Predicted effects of side-chain substitutions in a minibinder against a bacterial transcriptional regulator

The most distinctive residue of the site studied here is a tryptophan, carried on a helix of a bacterial transcriptional regulator, the target. A designed minibinder of three helices was modelled against this site, and its side chains were then varied. Every structure and outcome below was computed; nothing has been tested at the bench.

Target sequence: MNAFAALADPTRLRIVEMLAAGERGAGEIAGEFAMSGPAVSQHLKVLREAGLITVRPEAQRRIYTLDRKGFDAMDEWLRRIRRFWGGRLDELERQLRAAPPPTDTGPTDTGETP

Starting binder sequence: SFRKWLLELFIDYLAEAAMLMKKGGGDNPELAKALKEFLSKPYKNDEERFEKASELIEKYAKDLEEIFKKLQ

A model of the two together, with the target as the first chain:
């Protein structure tokens, strides 16, 4: 599944965030990003092929909506991998996810070397 | 928020890939080094971390997919 790569693009992320707030037509999306219709269509194609958005016709418009199933699949897929590997992955992930907070509390030094 | 949720998902994705590479899930030392550096490096805020996570996922998209294919 390539949904992670589809969302790694800043423009596609903003499109998804816009659609999370409500469905949109292609023209509405293009207007928000000051980009050409073809450029928007290419981003929408990538997102649709990754299963993250759907399109339906409505009169003479195409209306785009988030596809919750694609996001649930990303989350479920990671959970399945974690269950398969058990507690060993949980321990490594815990250490790796302990990336330091903002600098207002100082840097973390757990496991880091100069 | 949605972006914070997605950041955590991106971190999980990269962390799982790093773990699998450590268990012999591939022969890509460049990616392994990049993942280790990303996951251990301090970042000043979630936006900076998200931008780097996104960069890695885009750059190594095919390699990451191959790592996870070995579980299927």
């Amino acid at each position: 599944m390539n949904a992670f790569a589809a969302l790694a693009d800043p423009t596609r992320l903003r499109i998804v965030e816009m659609l999370a707030a409500g469905e949109r037509g292609a023209g509405e999306i293009a207007g928000e990003f000051a980009m050409s219709g073809p450029a928007v269509s290419q981003h929408l194609k990538v997102l649709r092929e990754a299963g993250l958005i759907t399109v339906r016709p409505e009169a003479q418009r195409r209306i785009y909506t988030l596809d919750r199933k694609g996001f649930d699949a990303m989350d479920e897929w990671l959970r399945r991998i974690r269950r398969f590997w058990g507690g060993r992955l949980d321990e490594l992930e815990r250490q790796l996810r302990a990336a330091p907070p903002p600098t207002d509390t100082g840097p973390t030094d757990t496991g880091e070397t100069p | 928020s949605f972006r914070k949720w997605l950041l955590e998902l991106f971190i999980d994705y990269l962390a799982e890939a790093a773990m699998l590479m450590k268990k012999g899930g591939g022969d890509n030392p460049e990616l392994a080094k990049a993942l280790k550096e990303f996951l251990s490096k301090p970042y000043k805020n979630d936006e900076e971390r998200f931008e780097k996570a996104s960069e890695l996922i885009e750059k190594y998209a095919k390699d990451l997919e191959e790592i996870f294919k070995k579980l299927q």

The tryptophan is the target's W77. In the starting model it was covered by binder residues Y13, on helix 1, and F68, on helix 3. Helix 1 supplied most of the remaining contacts: F2, W5, L6, L9 and F10 met nonpolar parts of the target, R3 formed a salt bridge with the target's E17, and M19, L20 and K23 lay near the target's L89, L92 and W85. Helix 3 added F50, I57, E65 and L71. Each mutant below was compared with the working design, meaning the best design up to that point.

Swapped into the working design, the K23R and F68T substitutions were predicted to impair binding. R23 on helix 1 kept K23's contact with the target's W85 and stayed near the like-charged R88. On helix 3, T68 still touched the target's W77 but lost I81. The smaller, more polar threonine probably covered the nonpolar surface less well, although the pair was not separated. The working design was unchanged.

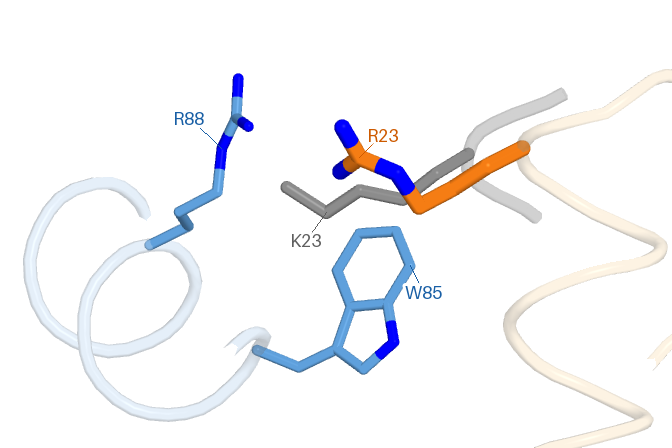
K23R, with the old side chain in gray, the new one in orange and the target's W85 and R88 in blue. Here and below, any dashes link polar atoms that lie close in one sampled model; a bond that most other predictions lack is treated as absent in the text.

The L6I and L20K mutant, altered at two helix 1 positions, was predicted to spare affinity for the target. I6 kept the target's L7 and added L13, whereas K20 made only marginal contact with I81 and W85, where L20 had packed on W85. The gain and the loss may have offset each other. Neither substitution was carried forward.

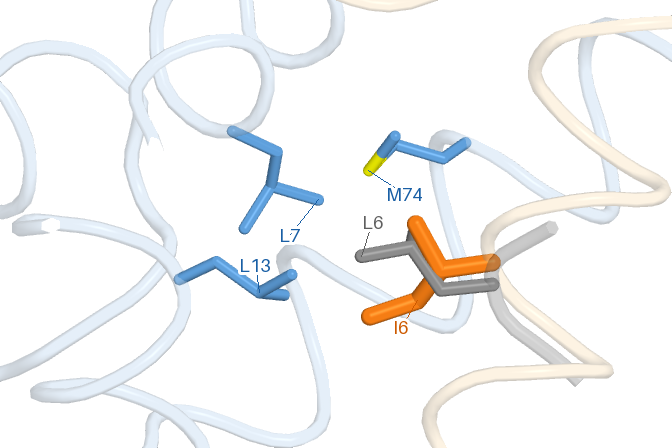
L6I, with the target's L7, L13 and M74.

Computed against the working design, the mutant combining F10M, Y13P and E65D came out strongly negative for binding. Before the change, F10 packed on the target's F4, L7 and A8, Y13 on F4, W77 and L78, and E65 hydrogen-bonded to N2. The model gave no reliable placement for the mutant, so its new contacts cannot be read. Proline is poorly tolerated within helices, which may have contributed. The earlier design was retained.

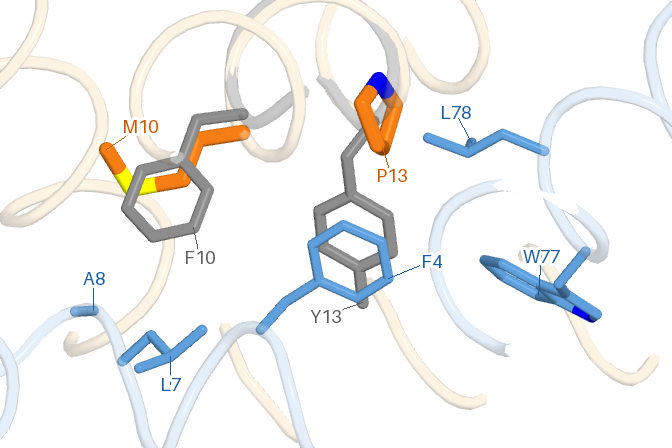
F10M and Y13P, laid onto the earlier design's pose, with the target's F4, L7, A8, W77 and L78.

With Y13W, M19F, P42E and E58Q swapped in together, binding was predicted to be greatly impaired. W13 kept the target's F4 and W77 but lost L78, and F19 gave up L89 and L92 for a marginal contact with R88. Q58 gained a hydrogen bond to the backbone of the target's A8, while loop residue 42 made no steady contact in either form. The binder also shifted on the target, and the lost nonpolar contacts are only a partial explanation. All four substitutions were dropped.

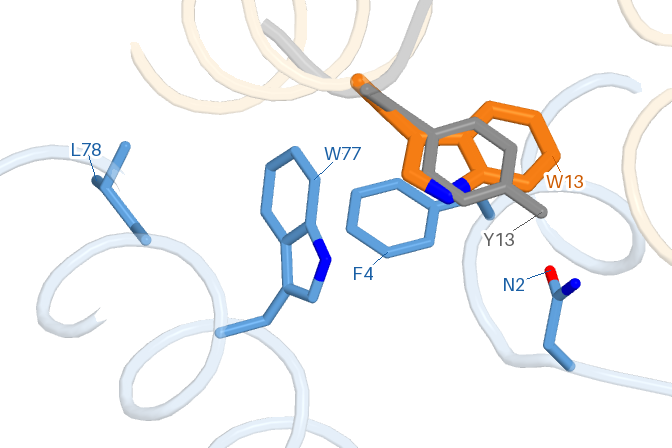
Y13W, with the target's N2, F4, W77 and L78.

The mutant carrying Y13F, Y43W, I57V and A61S was predicted to compromise affinity severely. F13 kept all of Y13's target contacts and added M1, V57 held F4 and A8, and residue 43 touched nothing steadily. E65 lost its hydrogen bond to the target's N2 as the pose shifted. These contacts do not account for so large a loss. The working design stood.

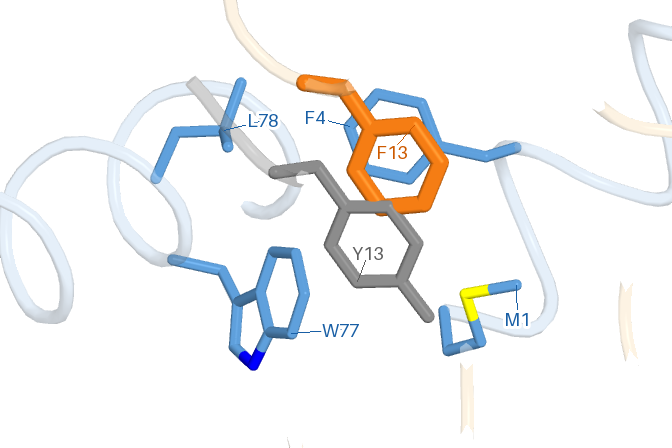
Y13F, with the target's M1, F4, W77 and L78.

Computed against the working design, F2Y with F68W was strongly negative for binding. F2, near the start of helix 1, had packed on the target's V16, E17 and F71, and F68 on W77 and I81. No dependable pose was obtained, so the cause remains open; one possibility is that the added bulk or polarity fitted poorly. Neither substitution was kept.

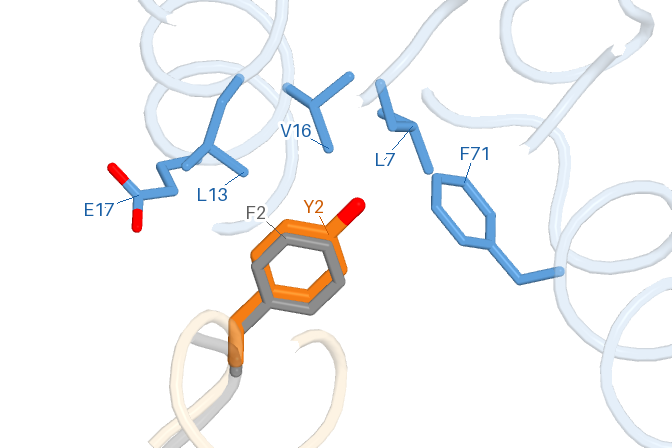
F2Y, laid onto the earlier design's pose, with the target's L7, L13, V16, E17 and F71.

Swapped into the working design, W5R and L39F were predicted to improve binding. On helix 1, W5 had packed on the target's F71 and D75; R5 instead formed salt bridges with D72 and D75. This exchange of a neutral ring for a positive charge beside two acids is the likeliest reason, since residue 39 on helix 2 had no steady target contact before or after. Both substitutions entered the working design.

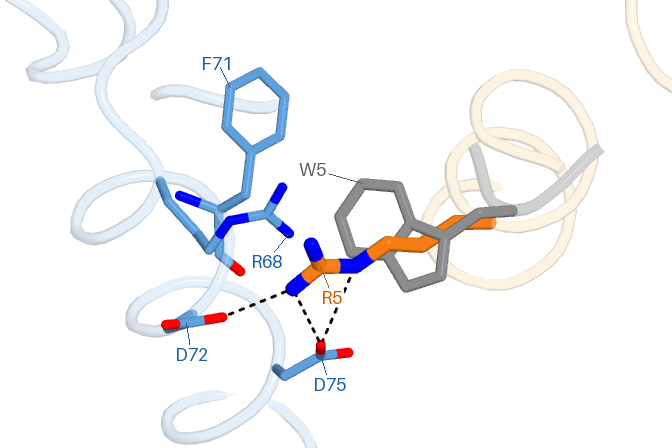
W5R, with the target's R68, F71, D72 and D75.

The mutant with F2I, L6I and E16L, all on helix 1, was predicted to gain affinity for the target. I2 kept E17, A20, L66 and F71 while losing V16, and I6 kept F71 and added L7 and L13. L16 packed on L78 and I81, where E16 had met I81 and L89. Replacing a charged side chain with a nonpolar one beside nonpolar residues probably helped, but the three effects were not separated. All three were carried forward.

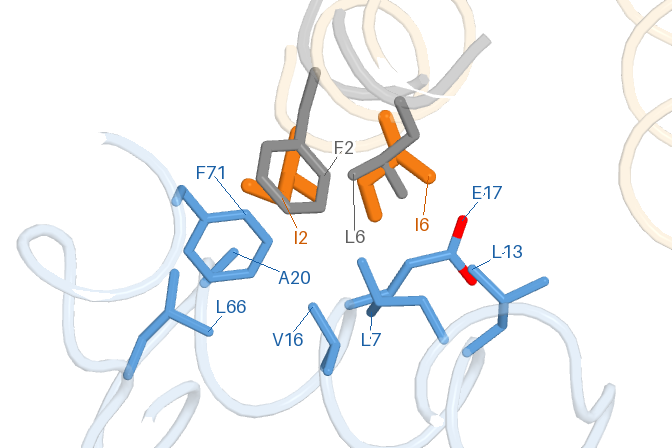
F2I and L6I, with the target's L7, L13, V16, E17, A20, L66 and F71.

Computed against this new working design, F10V with F68I was strongly negative for binding. V10 lost the target's F4 but kept L7 and A8, and I68 lost I81 but kept W77. Y13 also lost W77 and L78 as the pose shifted. Two aromatic rings had given way to smaller side chains, which probably left the nonpolar surface less well covered. The pair was rejected.

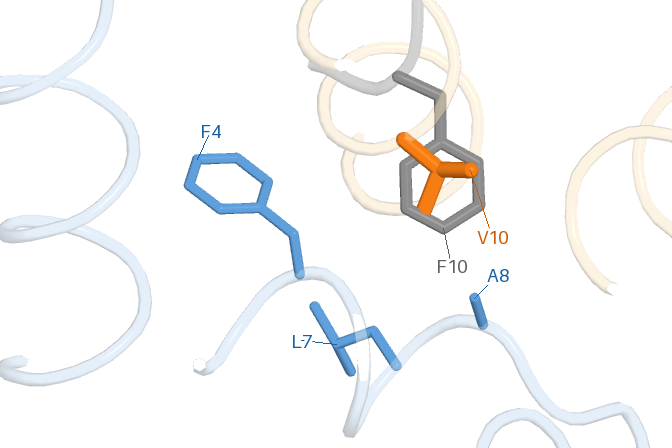
F10V, with the target's F4, L7 and A8.

With A18L, M19I, Y43F and L71A swapped in, binding was predicted to improve. On helix 1, L18 reached the target's L96, which A18 had not, and I19 kept L89 and L92 while adding E93 and L96. On helix 3, the smaller A71 still met W85; residue 43 remained without steady contact. The added nonpolar cover near L96 is a plausible source of the gain, though no single substitution can be credited. All four were retained.

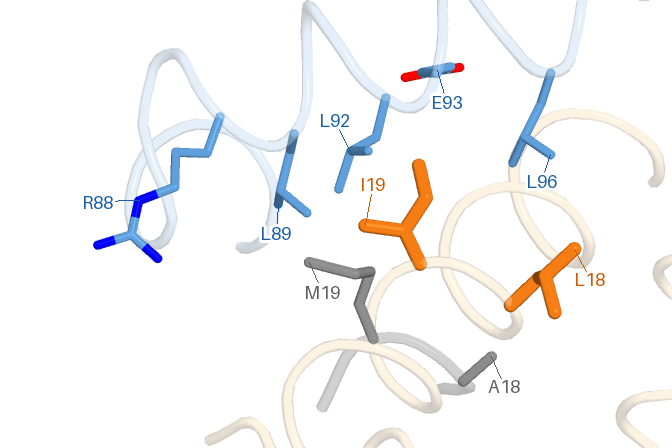
A18L and M19I, with the target's R88, L89, L92, E93 and L96.

The mutant with Y13R, A15I, I19M and E65H was predicted to lose a great deal of affinity. Y13 had by now acquired a hydrogen bond to the target's N2 besides packing on F4, W77 and L78; R13 kept only F4. M19 retained only E93, and H65 lost N2. I15 did gain E93, L96 and R97, evidently without compensating. A charged side chain probably suited the nonpolar surroundings of position 13 poorly. The working design stayed as it was.

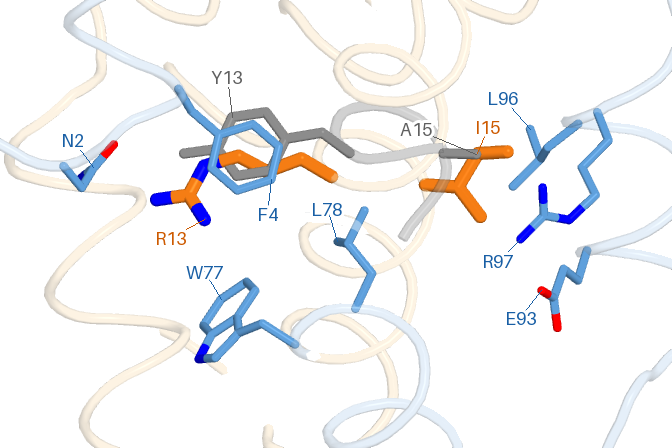
Y13R and A15I, with the target's N2, F4, W77, L78, E93, L96 and R97.

Computed against the working design, R5Y, S40Y, E58A and Q72Y together were strongly negative for binding. R5 had held salt bridges with the target's D72 and D75, despite the like-charged R68 nearby, and tyrosine cannot replace that positive charge. The mutant had no trustworthy pose, however, and the other three substitutions may also have mattered. None was kept.

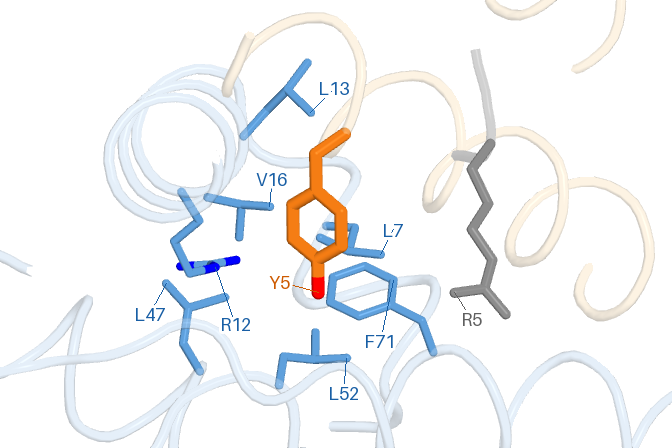
R5Y, laid onto the earlier design's pose, with the target's L7, R12, L13, V16, L47, L52 and F71.

Swapped into the working design, I2M, L16S and E58A were predicted to leave binding about the same. M2 gained the target's V16 but lost E17 and L66. S16 gave up I81, R82 and L89 for a marginal contact with L78, and A58 removed a negative charge from beside D9. The pose moved slightly in the process, and these changes may have balanced out. The substitutions were not carried forward.

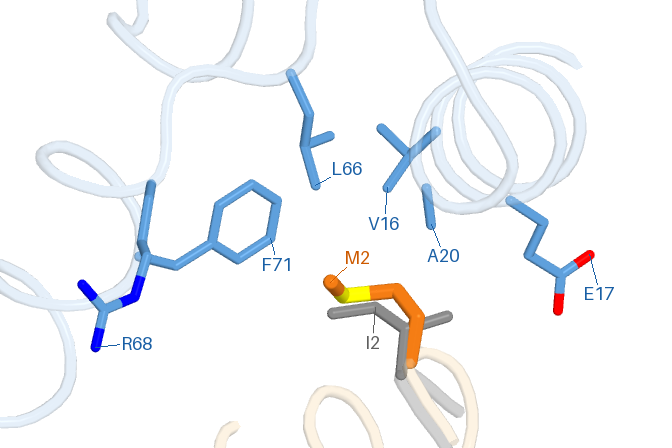
I2M, with the target's V16, E17, A20, L66, R68 and F71.

The R5W, E65H and F68V mutant was predicted to compromise affinity severely. W5 kept the target's F71 but lost both salt bridges, and V68 kept W77 but lost I81. H65 still contacted N2 and gained a hydrogen bond to it. Loss of the positive charge beside D72 and D75 probably contributed, alongside the smaller side chain at 68. The working design was unchanged.

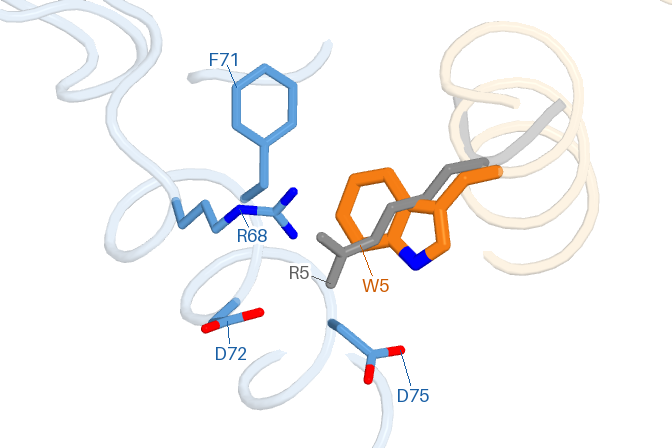
R5W, with the target's R68, F71, D72 and D75.

Computed against the working design, L9E with A71G was strongly negative for binding. On helix 1, E9 still touched the target's M74 and gained L78, but it placed a negative charge near D75. On helix 3, G71 lost A71's contact with W85. Charge repulsion is a likely part of the penalty, though the two substitutions were not tested apart. Both were discarded.

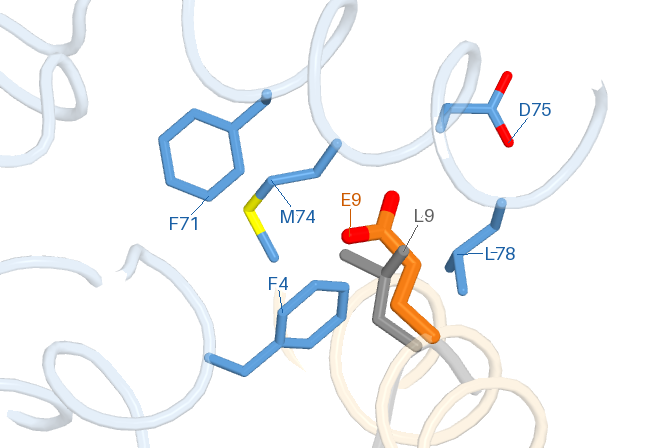
L9E, with the target's F4, F71, M74, D75 and L78.

Swapped into the working design, R3D, F68K and A71I were predicted to impair binding greatly. D3 replaced a salt bridge to the target's E17 with a like-charge clash. K68 kept W77 but lost I81, while I71 added W77 and I81 to W85. The reversed charge at position 3 probably hurt, but its share is unknown. The mutant was not adopted.

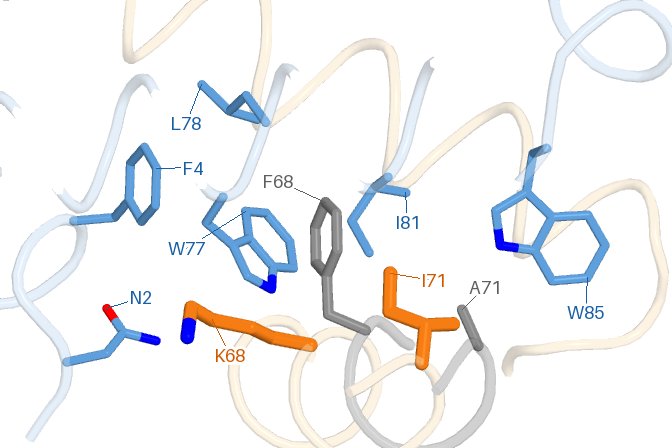
F68K and A71I, with the target's N2, F4, W77, L78, I81 and W85.

The Y13L and P42M mutant was predicted to lose much of its affinity for the target. Y13 had packed on F4, W77 and L78 and hydrogen-bonded to N2, whereas P42 had no steady contact. Leucine lacks both the ring and the hydroxyl, a probable handicap here, but the model offered no reliable pose to confirm it. The working design stood.

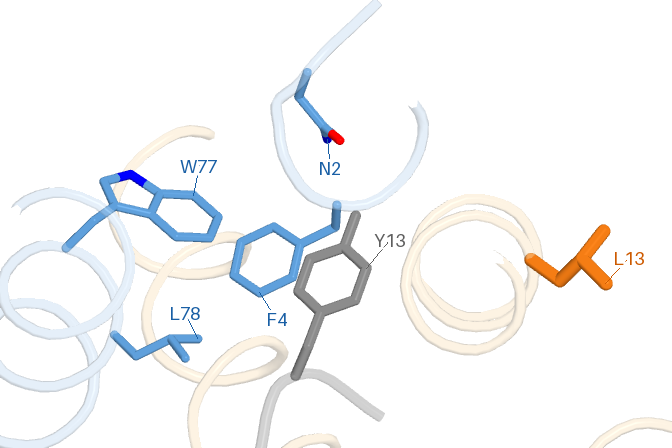
Y13L, laid onto the earlier design's pose, with the target's N2, F4, W77 and L78.

Computed against the working design, L18F with F43Y was flat for binding. F18 lost the target's L96, and residue 43 again touched nothing steadily. New contacts from I6 to L13 and from E65 to N2 may have compensated. The substitutions were not carried forward.

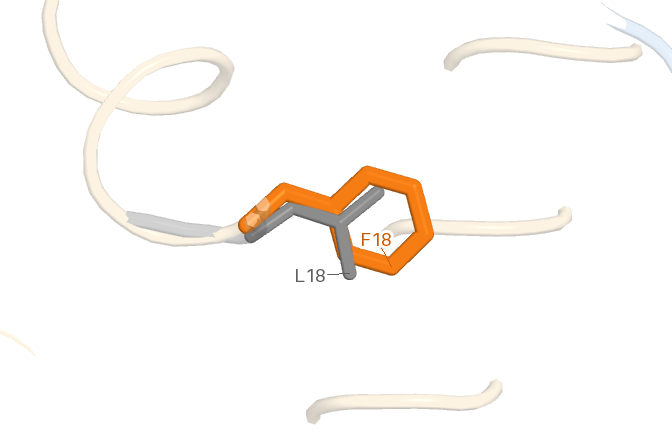
L18F, with the old binder laid onto the new pose; no target residue is close enough to be drawn.

The best design overall was therefore the one that had gained A18L, M19I, Y43F and L71A on top of the earlier accepted substitutions. It was predicted to bind far better than the starting design, with a confidently modelled interface.

Final binder sequence: SIRKRILELFIDYLALALILMKKGGGDNPELAKALKEFFSKPFKNDEERFEKASELIEKYAKDLEEIFKKAQ

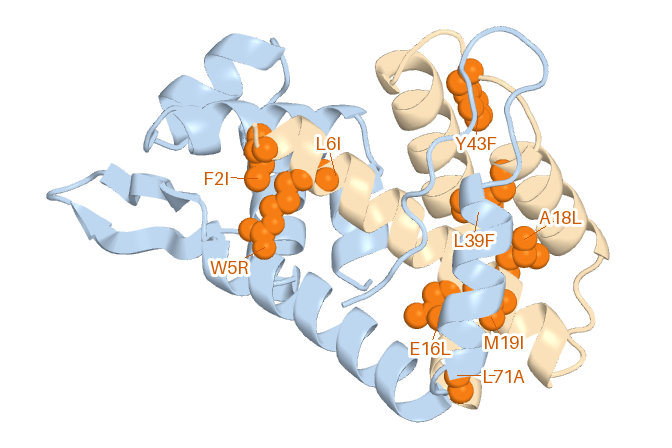
The whole final complex, with the target in pale blue, the binder in pale orange and the side chains that differ from the start as orange spheres.

Taken together, the predictions favor a binder whose helix 1 carries most of the interface, with helix 3 closing over the target's W77, I81 and W85. Position 13 favors tyrosine: tryptophan, phenylalanine, arginine, leucine and proline all appeared in much weaker mutants, although always with other substitutions. Position 68 likewise favors phenylalanine, and position 10 favors it over methionine or valine, with the same reservation.

Position 5 favors arginine, facing the target's D72 and D75; the mutants that replaced it with an aromatic residue fell far behind. Position 3 is best left positive, facing E17, and a negative charge at position 9, near D75, is best avoided. Positions 2, 6, 16, 18 and 19 favor nonpolar side chains, but with some latitude: methionine at 2, serine at 16 and phenylalanine at 18 each appeared in mutants predicted to bind about as well. Alanine suits position 71, where glycine and isoleucine appeared only in much weaker combinations. Positions 39 and 43 made no steady contact with the target, so substitutions there offer little direct leverage.